The target is a thioredoxin-like fold domain-containing protein from a Candidatus Bathyarchaeota archaeon.

Target sequence: MEEEAVLFVKSEKIEHVEWSMPHHDHWCSAGYRATKTDFVLGEEDRKAVEALEKSGLNYKVIDLTFASAATRLKAKLEGVNTTPTLTYKGRKIKGLQQILNMLTAVANIQQK

Starting nanobody, numbered sequentially: EVQLVESGGGLVQAGGSLRLSCVASGIHFNVGAMAWYRQPPGNERDWVATIRPDETQYADSVKGRFTVSRDNAKNTLYLQMNSLEPEDTATYYCWDKIYDIWGQGTLVTVSS

Predicted structure:
């Protein structure tokens, strides 16, 4: 059974400003701000996901932004304090460049 | 909360074309793998197509007729279906690998 890689990421909140009134509405002299909240993966998290997908490894992603409080606490207690962080075969690899290096090494072995 | 919503299904005659859309909400989008699946009436869910950061893959039964694409600016996954056959009748689902979530599905019926 192939061990599953687990990639921890943290999506970032983005707020979009939306105006809810027509610009010619005479009973509202000032627009009001309505925000729409979306989330986006930061560049390093995105590149880590991309590289992991290309690697062919069996993996899953835990986005800490959407994870339960219990899951976030467990991750922190296990030493996941930055993202991207990859856990694979009992190792914890922190940071995009270190993850890329590991995935390259795995790809070379698998191509034999 | 991350959600996927499919649309564009309907009734179409054999030989016709239809374009399905899958809009992601709650996350502004990115480079993970996404896929289309379909479930014919009374049958199990079958894989149709996968889009990855640098490649696309198709089931043999749809190769040459279906094209998957993605518009990251609109946070939307597409499935262009051409030369439709009655055997393509199914509920079509989109799937996101990063969050392991499914849309609710959109029904495509291809009449003779």
């Amino acid at each position: 059974m192939e061990e599953e890689a687990v990639l921890f990421v943290k999506s970032e909140k983005i707020e979009h400003v939306e105006w809810s009134m027509p610009h010619h509405d005479h009973w509202c002299s000032a627009g009001y701000r309505a925000t729409k909240t979306d989330f986006v993966l930061g560049e390093e998290d995105r590149k880590a996901v991309e590289a992991l997908e290309k690697s062919g490894l069996n993996y899953k992603v835990i986005d800490l932004t959407f994870a339960s409080a219990a899951t976030r606490l467990k991750a922190k207690l296990e030493g996941v304090n930055t993202t991207p962080t990859l856990t694979y075969k009992g190792r914890k690899i922190k940071g995009l460049q270190q993850i890329l290096n590991m995935l390259t090494a795995v790809a070379n072995i698998q191509q034999k | 909360e991350v959600q996927l919503v499919e649309s564009g299904g309907g009734l179409v005659q054999a030989g016709g074309s239809l374009r399905l859309s899958c809009v992601a909400s709650g996350i502004h989008f990115n480079v993970g793998a996404m896929a289309w699946y379909r479930q014919p009436p009374g049958n199990e869910r079958d894989w149709v197509a996968t889009i990855r950061p640098d490649e696309t893959q198709y089931a043999d039964s749809v190769k040459g007729r279906f094209t998957v694409s993605r518009d990251n600016a609109k946070n939307t996954l597409y499935l262009q279906m051409n030369s439709l056959e009655p055997e393509d009748t199914a509920t079509y689902y989109c799937w996101d690998k990063i969050y392991d979530i499914w849309g609710q599905g959109t029904l495509v019926t291809v009449s003779s």

All structures and effects on binding here come from a prediction model, not from laboratory measurement.

## Mutant 1: H28D/D54G

In the predictions, H28D/D54G appears to compromise binding. In the starting design, our first baseline, CDR1 His28 rests against target Asp38 and hydrogen-bonds backbone to backbone with target Phe39, while CDR2 Asp54 touches target Lys54. The mutant cannot be placed reliably, so its contacts are unknown. A carboxylate beside Asp38 could be repelled, but losing Asp54 may also matter.

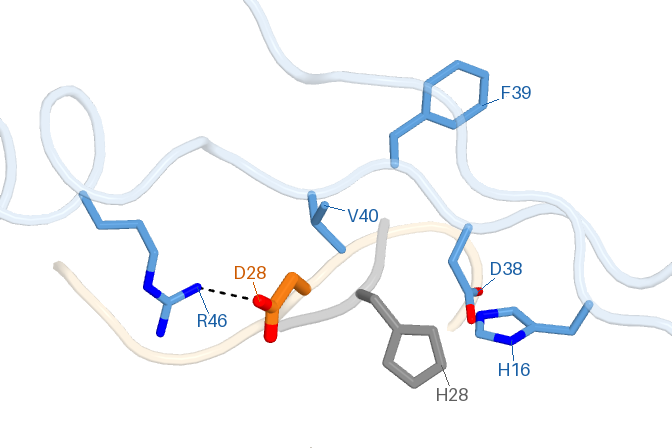
H28D near target Asp38, Phe39 and Val40, with the old side chain gray, the new one orange and target residues blue. These views use one predicted model apiece and draw its polar contacts as dashes; only those that persist from model to model count as bonds in the text.

## Mutant 2: G26R/I98V

G26R/I98V leaves the binder's predicted hold on the target tighter. CDR1 Gly26 only grazes the target, whereas Arg26 makes a backbone hydrogen bond with target Phe39. In CDR3, the shorter Val98 keeps target Val61 but no longer reaches Val49. The added bond is the more obvious gain, though the mutations are not tested separately. Both enter the baseline.

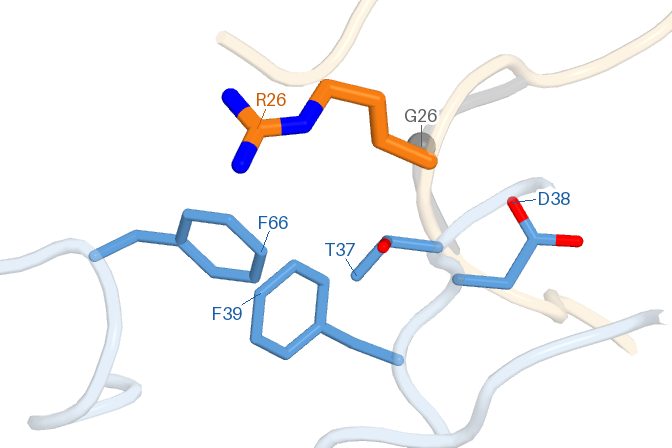
G26R beside target Asp38, Phe39 and Phe66.

## Mutant 3: N30F/P53L

Relative to the baseline, N30F/P53L gives a roughly equivalent binder in the model. CDR1 Asn30 only brushes target Arg46, and Phe30 finds no stable partner. In CDR2, Leu53 keeps the proline's contacts with target Glu50 and Glu53 and adds Lys54, but binder Asp54 stops leaning on that lysine. This looks like an even trade, and the baseline stays.

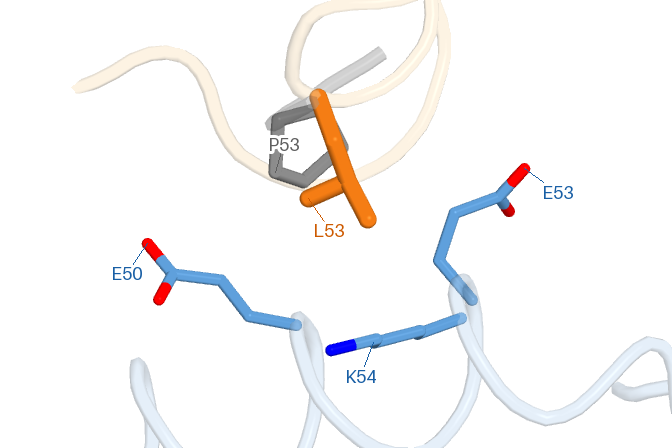
P53L with target Glu50, Glu53 and Lys54.

## Mutant 4: G32Y/A33R

The model says G32Y/A33R strengthens the interface. The original small CDR1 residues hardly reach the target helix. Tyr32 now lies across its Arg46, Val49 and Glu50, and Arg33 forms a salt bridge with its Glu53. Binder Lys97 exchanges its own bridge to Glu53 for a hydrogen bond to the target Tyr59 backbone, while binder Val31 and Asp54 lose some contact with the helix. Filling empty space and pairing a charge probably outweigh those losses, and this mutant becomes the baseline.

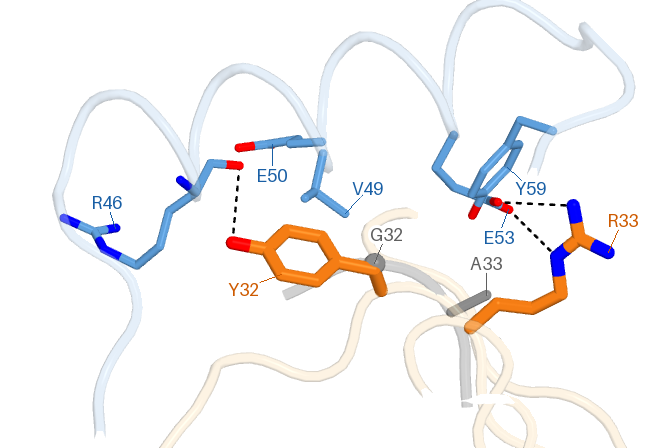
G32Y/A33R with target Arg46, Val49, Glu50, Glu53 and Tyr59.

## Mutant 5: Y32R/K97L

With Y32R/K97L, predicted affinity falls steeply, and the model finds no convincing placement for the binder. The mutations remove the Tyr32 ring from the target helix and the CDR3 Lys97 amine from beside target Tyr59. Leucine cannot supply a side-chain hydrogen bond, and Arg32 would bring positive charge near target Arg46, so either could be responsible.

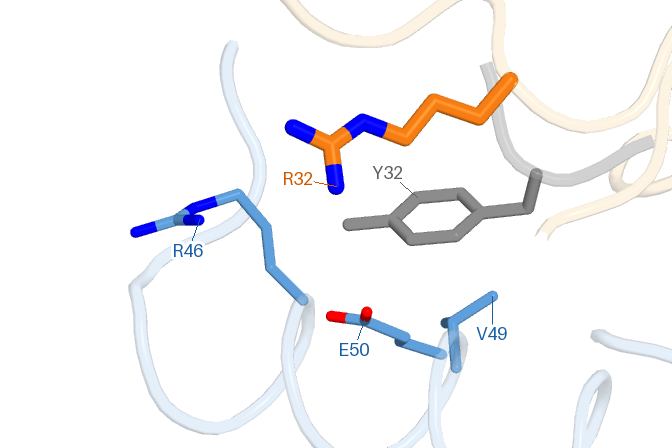
Y32R, laid onto the earlier design's pose, with target Arg46, Val49 and Glu50.

## Mutant 6: I27A/Y32T

I27A/Y32T appears, by prediction, to compromise binding severely. CDR1 Ile27 sits against target Phe39, which alanine scarcely reaches. Thr32 keeps only a glancing contact with Val49 where tyrosine covered the target helix, and binder Arg26 loses its backbone bond to Phe39. Binder His28, Val31 and Tyr99 pick up contacts, but these apparently cannot replace the lost bulk.

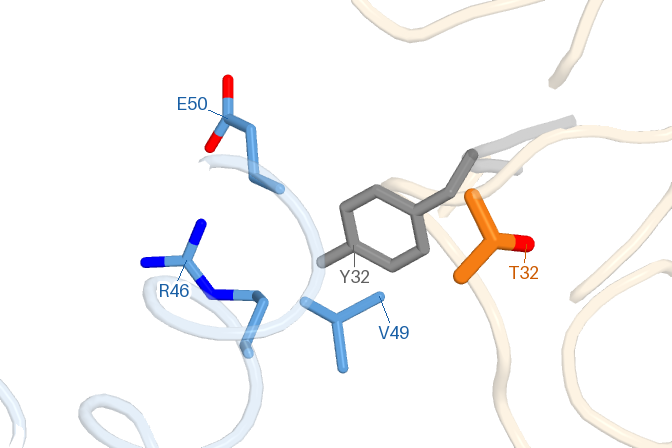
Y32T with target Arg46, Val49 and Glu50.

## Mutant 7: R26H/R52K

R26H/R52K leaves the modelled hold much looser. His26 preserves the backbone bond to target Phe39, leaning on that ring instead of Phe66. In CDR2, Lys52 fails to reproduce the Arg52 salt bridge with target Glu53, suggesting that the reach and shape of the guanidinium matter beyond its charge. Binder Ile27 also loses Phe39, and Tyr32 loses target Arg46 and Glu50, so the damage extends past the mutated sites.

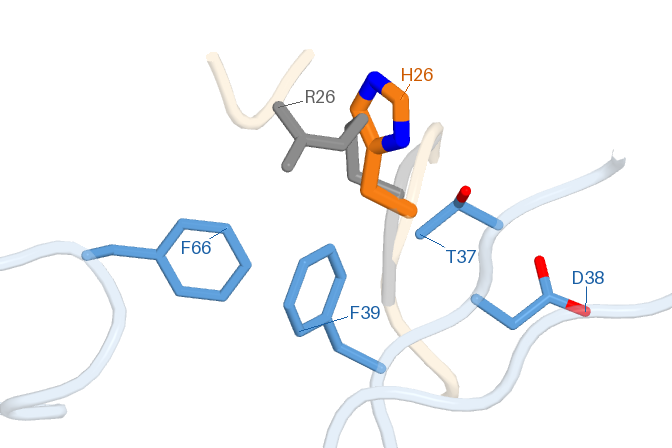
R26H beside target Asp38, Phe39 and Phe66.

## Mutant 8: R26N/V98I

Against the baseline, R26N/V98I makes a poorer predicted binder. Asn26 gives up arginine's backbone bond to target Phe39 and its firm contact with Phe66. Ile98 regains target Val49, yet the pair still loses ground. This suggests that position 26 drove the gain in mutant 2, although it is again not isolated.

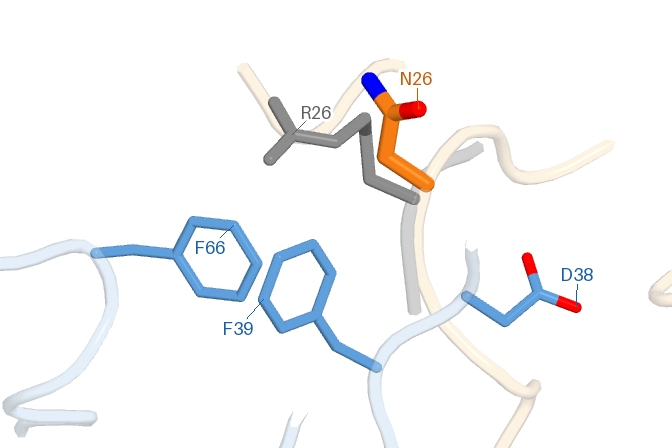
R26N with target Asp38, Phe39 and Phe66.

## Mutant 9: R52N/D54H

According to the model, R52N/D54H greatly weakens the interface. In the baseline, these CDR2 residues form complementary salt bridges with the target helix, Arg52 to Glu53 and Asp54 to Lys54. Asn52 is short and neutral and hardly reaches the glutamate, while His54 touches the lysine without pairing its charge. Losing both bridges is the likely cost.

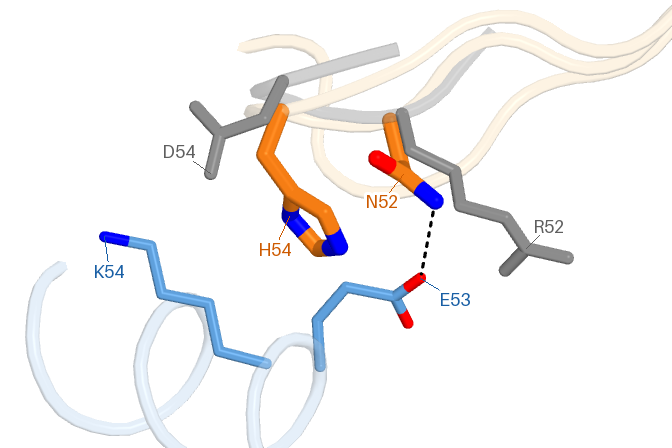
R52N/D54H opposite target Glu53 and Lys54.

## Mutant 10: N30F/P53L

When N30F/P53L is tried on the present baseline, predicted affinity rises. Where Asn30 only skims target Arg46, Phe30 now nestles among target Trp27, Val40 and Arg46. Leu53 extends the proline's contact from target Glu53 to Lys54, and binder Arg52 adds a hydrogen bond to the Glu53 backbone.

The same pair made no real difference in mutant 3. Tyr32 and Arg33 have arrived since, and they may seat CDR1 so that the phenyl ring finds its site. Both mutations are carried forward.

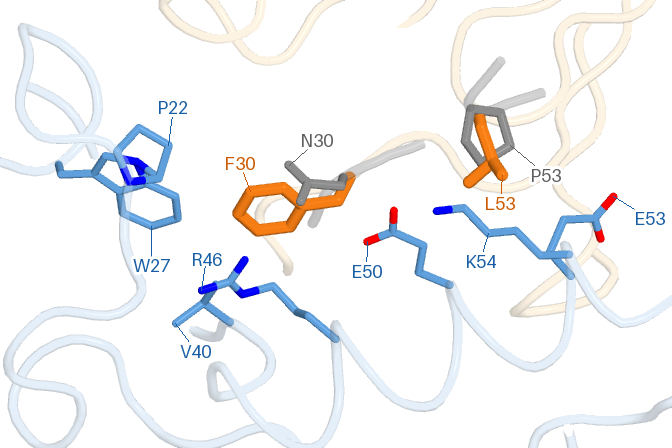
N30F/P53L, with the old binder laid onto the new pose, among target Trp27, Val40, Arg46, Glu53 and Lys54.

## Mutant 11: H28R/Y32W

H28R/Y32W appears to be about neutral in the predictions. Arg28 keeps the backbone bond to target Phe39 but drops histidine's contacts with target Trp27 and Val40. Trp32 covers the same stretch of target helix as tyrosine and reaches Leu41, though it lacks the hydrogen bond to the Arg46 backbone. Another large aromatic seems acceptable here, but the baseline is unchanged.

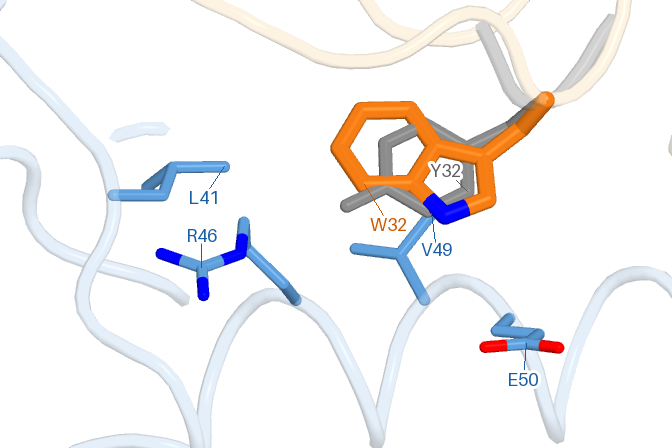
Y32W with target Leu41, Arg46, Val49 and Glu50.

## Mutant 12: F30Y/Y32K

F30Y/Y32K loosens the computed hold on the target. Tyr30 retains target Arg46 but loses Trp27 and Val40, perhaps because its hydroxyl fits poorly in that site. Lys32 gains a salt bridge to target Glu50 and still touches Val49, but gives up both the contact and the hydrogen bond with Arg46. The new charge pair apparently does not repay the lost aromatic packing.

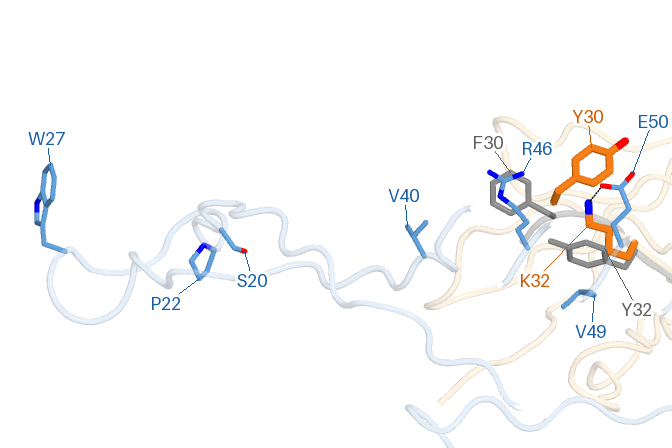
F30Y/Y32K among target Trp27, Val40, Arg46, Val49 and Glu50.

## Mutant 13: F30H/R33N

Compared with the baseline, F30H/R33N makes a far poorer binder in the model. The smaller, more polar His30 keeps only target Arg46 from phenylalanine's site. Asn33 still hydrogen-bonds to target Glu53 but cannot form arginine's salt bridge, and binder Ile27 replaces Arg26 against target Phe66. Weaker hydrophobic contact and weaker charge pairing probably both contribute.

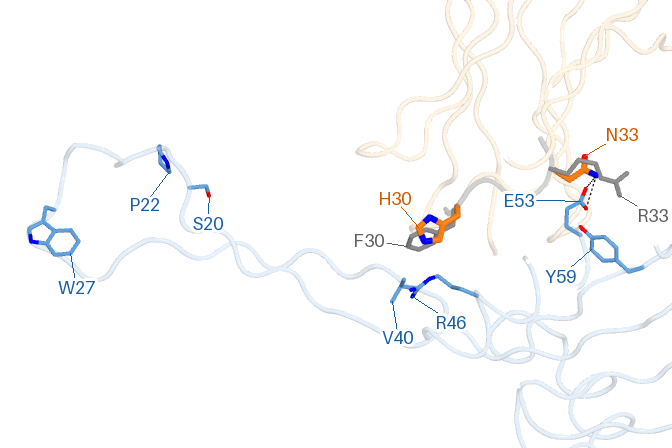
F30H/R33N with target Trp27, Val40, Arg46 and Glu53.

## Mutant 14: I27F/R52Y

The model has I27F/R52Y weakening the interface drastically, with no dependable binding geometry left to inspect. Tyr52 cannot reproduce the arginine's salt bridge to target Glu53, which fits the earlier losses at this position. Phe27 might also crowd target Phe39, where isoleucine sits, but that is conjecture.

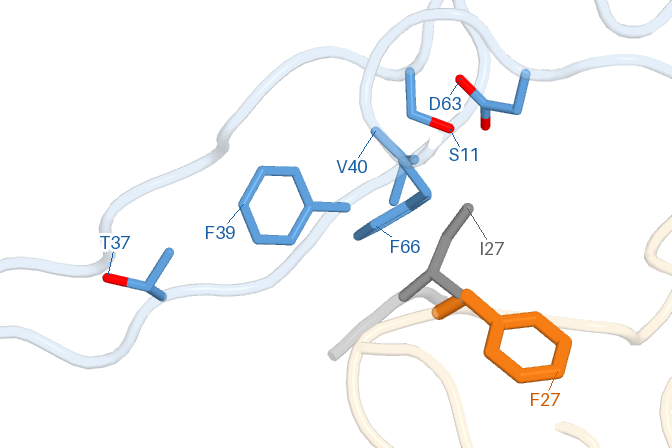
I27F near target Phe39, Val40 and Phe66.

## Mutant 15: R26G/F30L

With R26G/F30L, the expected affinity drops. In this baseline, Arg26 makes backbone hydrogen bonds with target Asp38 and Phe39, bridges to the Asp38 carboxylate and lies against Phe66. Glycine merely grazes these residues. Leu30 loses target Trp27 and Val40 and hardly meets Arg46, suggesting that hydrophobicity alone cannot stand in for the phenyl ring.

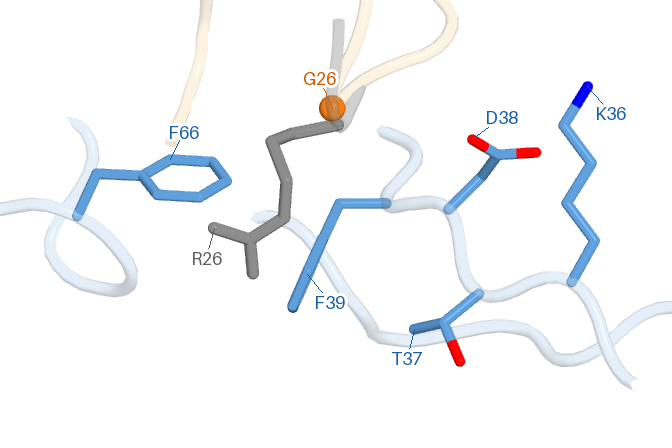
R26G beside target Asp38, Phe39 and Phe66.

## Mutant 16: H28Y/R52H

H28Y/R52H appears to compromise predicted binding heavily. Tyr28 keeps the backbone bond to target Phe39 and the contact with Val40, but trades Trp27 for His16 and Asp38. His52 hydrogen-bonds to target Glu53 without arginine's salt bridge. The binder settles differently, with its Arg26 leaving target Phe66 and its Phe30 leaving Val40. Either the lost bridge or the larger ring could explain the movement.

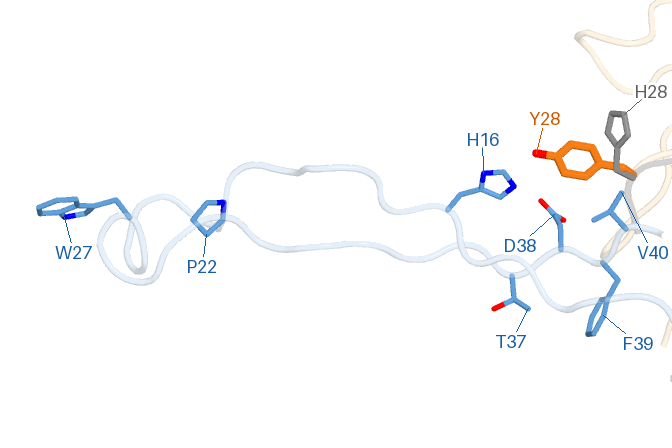
H28Y among target His16, Trp27, Asp38, Phe39 and Val40.

## Mutant 17: Y32E/Y99F

Y32E/Y99F leaves the predicted hold far looser. Glu32 replaces the ring on the target helix with a negative charge close to target Glu50. In CDR3, Phe99 lacks the hydroxyl for tyrosine's hydrogen bond to target Asp63 and hardly contacts that residue. The binder moves, again parting its Arg26 from target Phe66 and its Phe30 from Val40. Repulsion and the missing bond are both plausible causes.

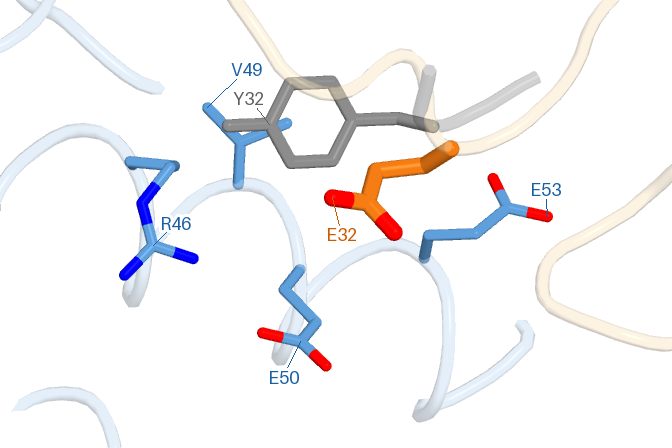
Y32E with target Arg46, Val49, Glu50 and Glu53.

## What the target wants

The best design is mutant 10, which carries G26R/N30F/G32Y/A33R/P53L/I98V. It is predicted to bind far better than the starting nanobody, and its interface is modelled with confidence.

Final sequence: EVQLVESGGGLVQAGGSLRLSCVASRIHFFVYRMAWYRQPPGNERDWVATIRLDETQYADSVKGRFTVSRDNAKNTLYLQMNSLEPEDTATYYCWDKVYDIWGQGTLVTVSS

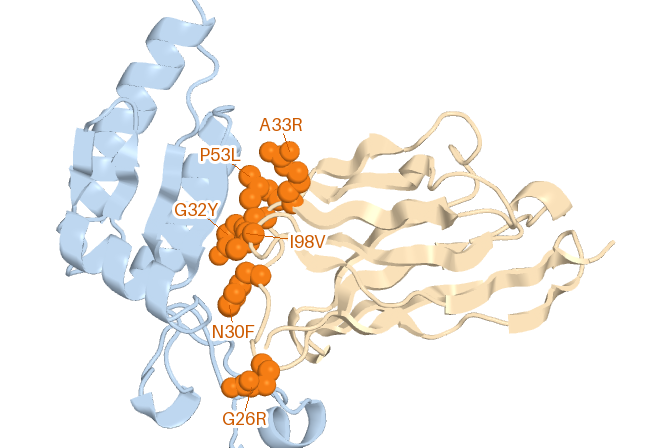
The whole final complex, with the target pale blue, the binder pale orange and side chains that differ from the start as orange spheres.

The predictions favor a CDR1 that runs along the target's Asp38–Val40 loop, with backbone hydrogen bonds from binder positions 26 and 28. Arginine suits position 26, where it also reaches target Asp38 and Phe66, and isoleucine suits 27, against Phe39. The model prefers phenylalanine at 30, among target Trp27, Val40 and Arg46, and a large aromatic, tyrosine or tryptophan, at 32 across the helix.

Target Glu53 is best served by arginines at binder positions 33 and 52, with Leu53 alongside reaching target Lys54. Every mutant that replaces Arg52 fares far worse, even with lysine. Along the target strand, the favored CDR3 offers Lys97 to the Tyr59 backbone, a small hydrophobic residue at 98 to Val61, and the Tyr99 hydroxyl to Asp63.

The predictions argue against acidic residues at binder positions 28 and 32, small or charged replacements for the aromatic at 32, and polar rings or leucine at 30. All these preferences are inferred from paired mutations, and they can depend on context, as Phe30 finds its site only in the later background.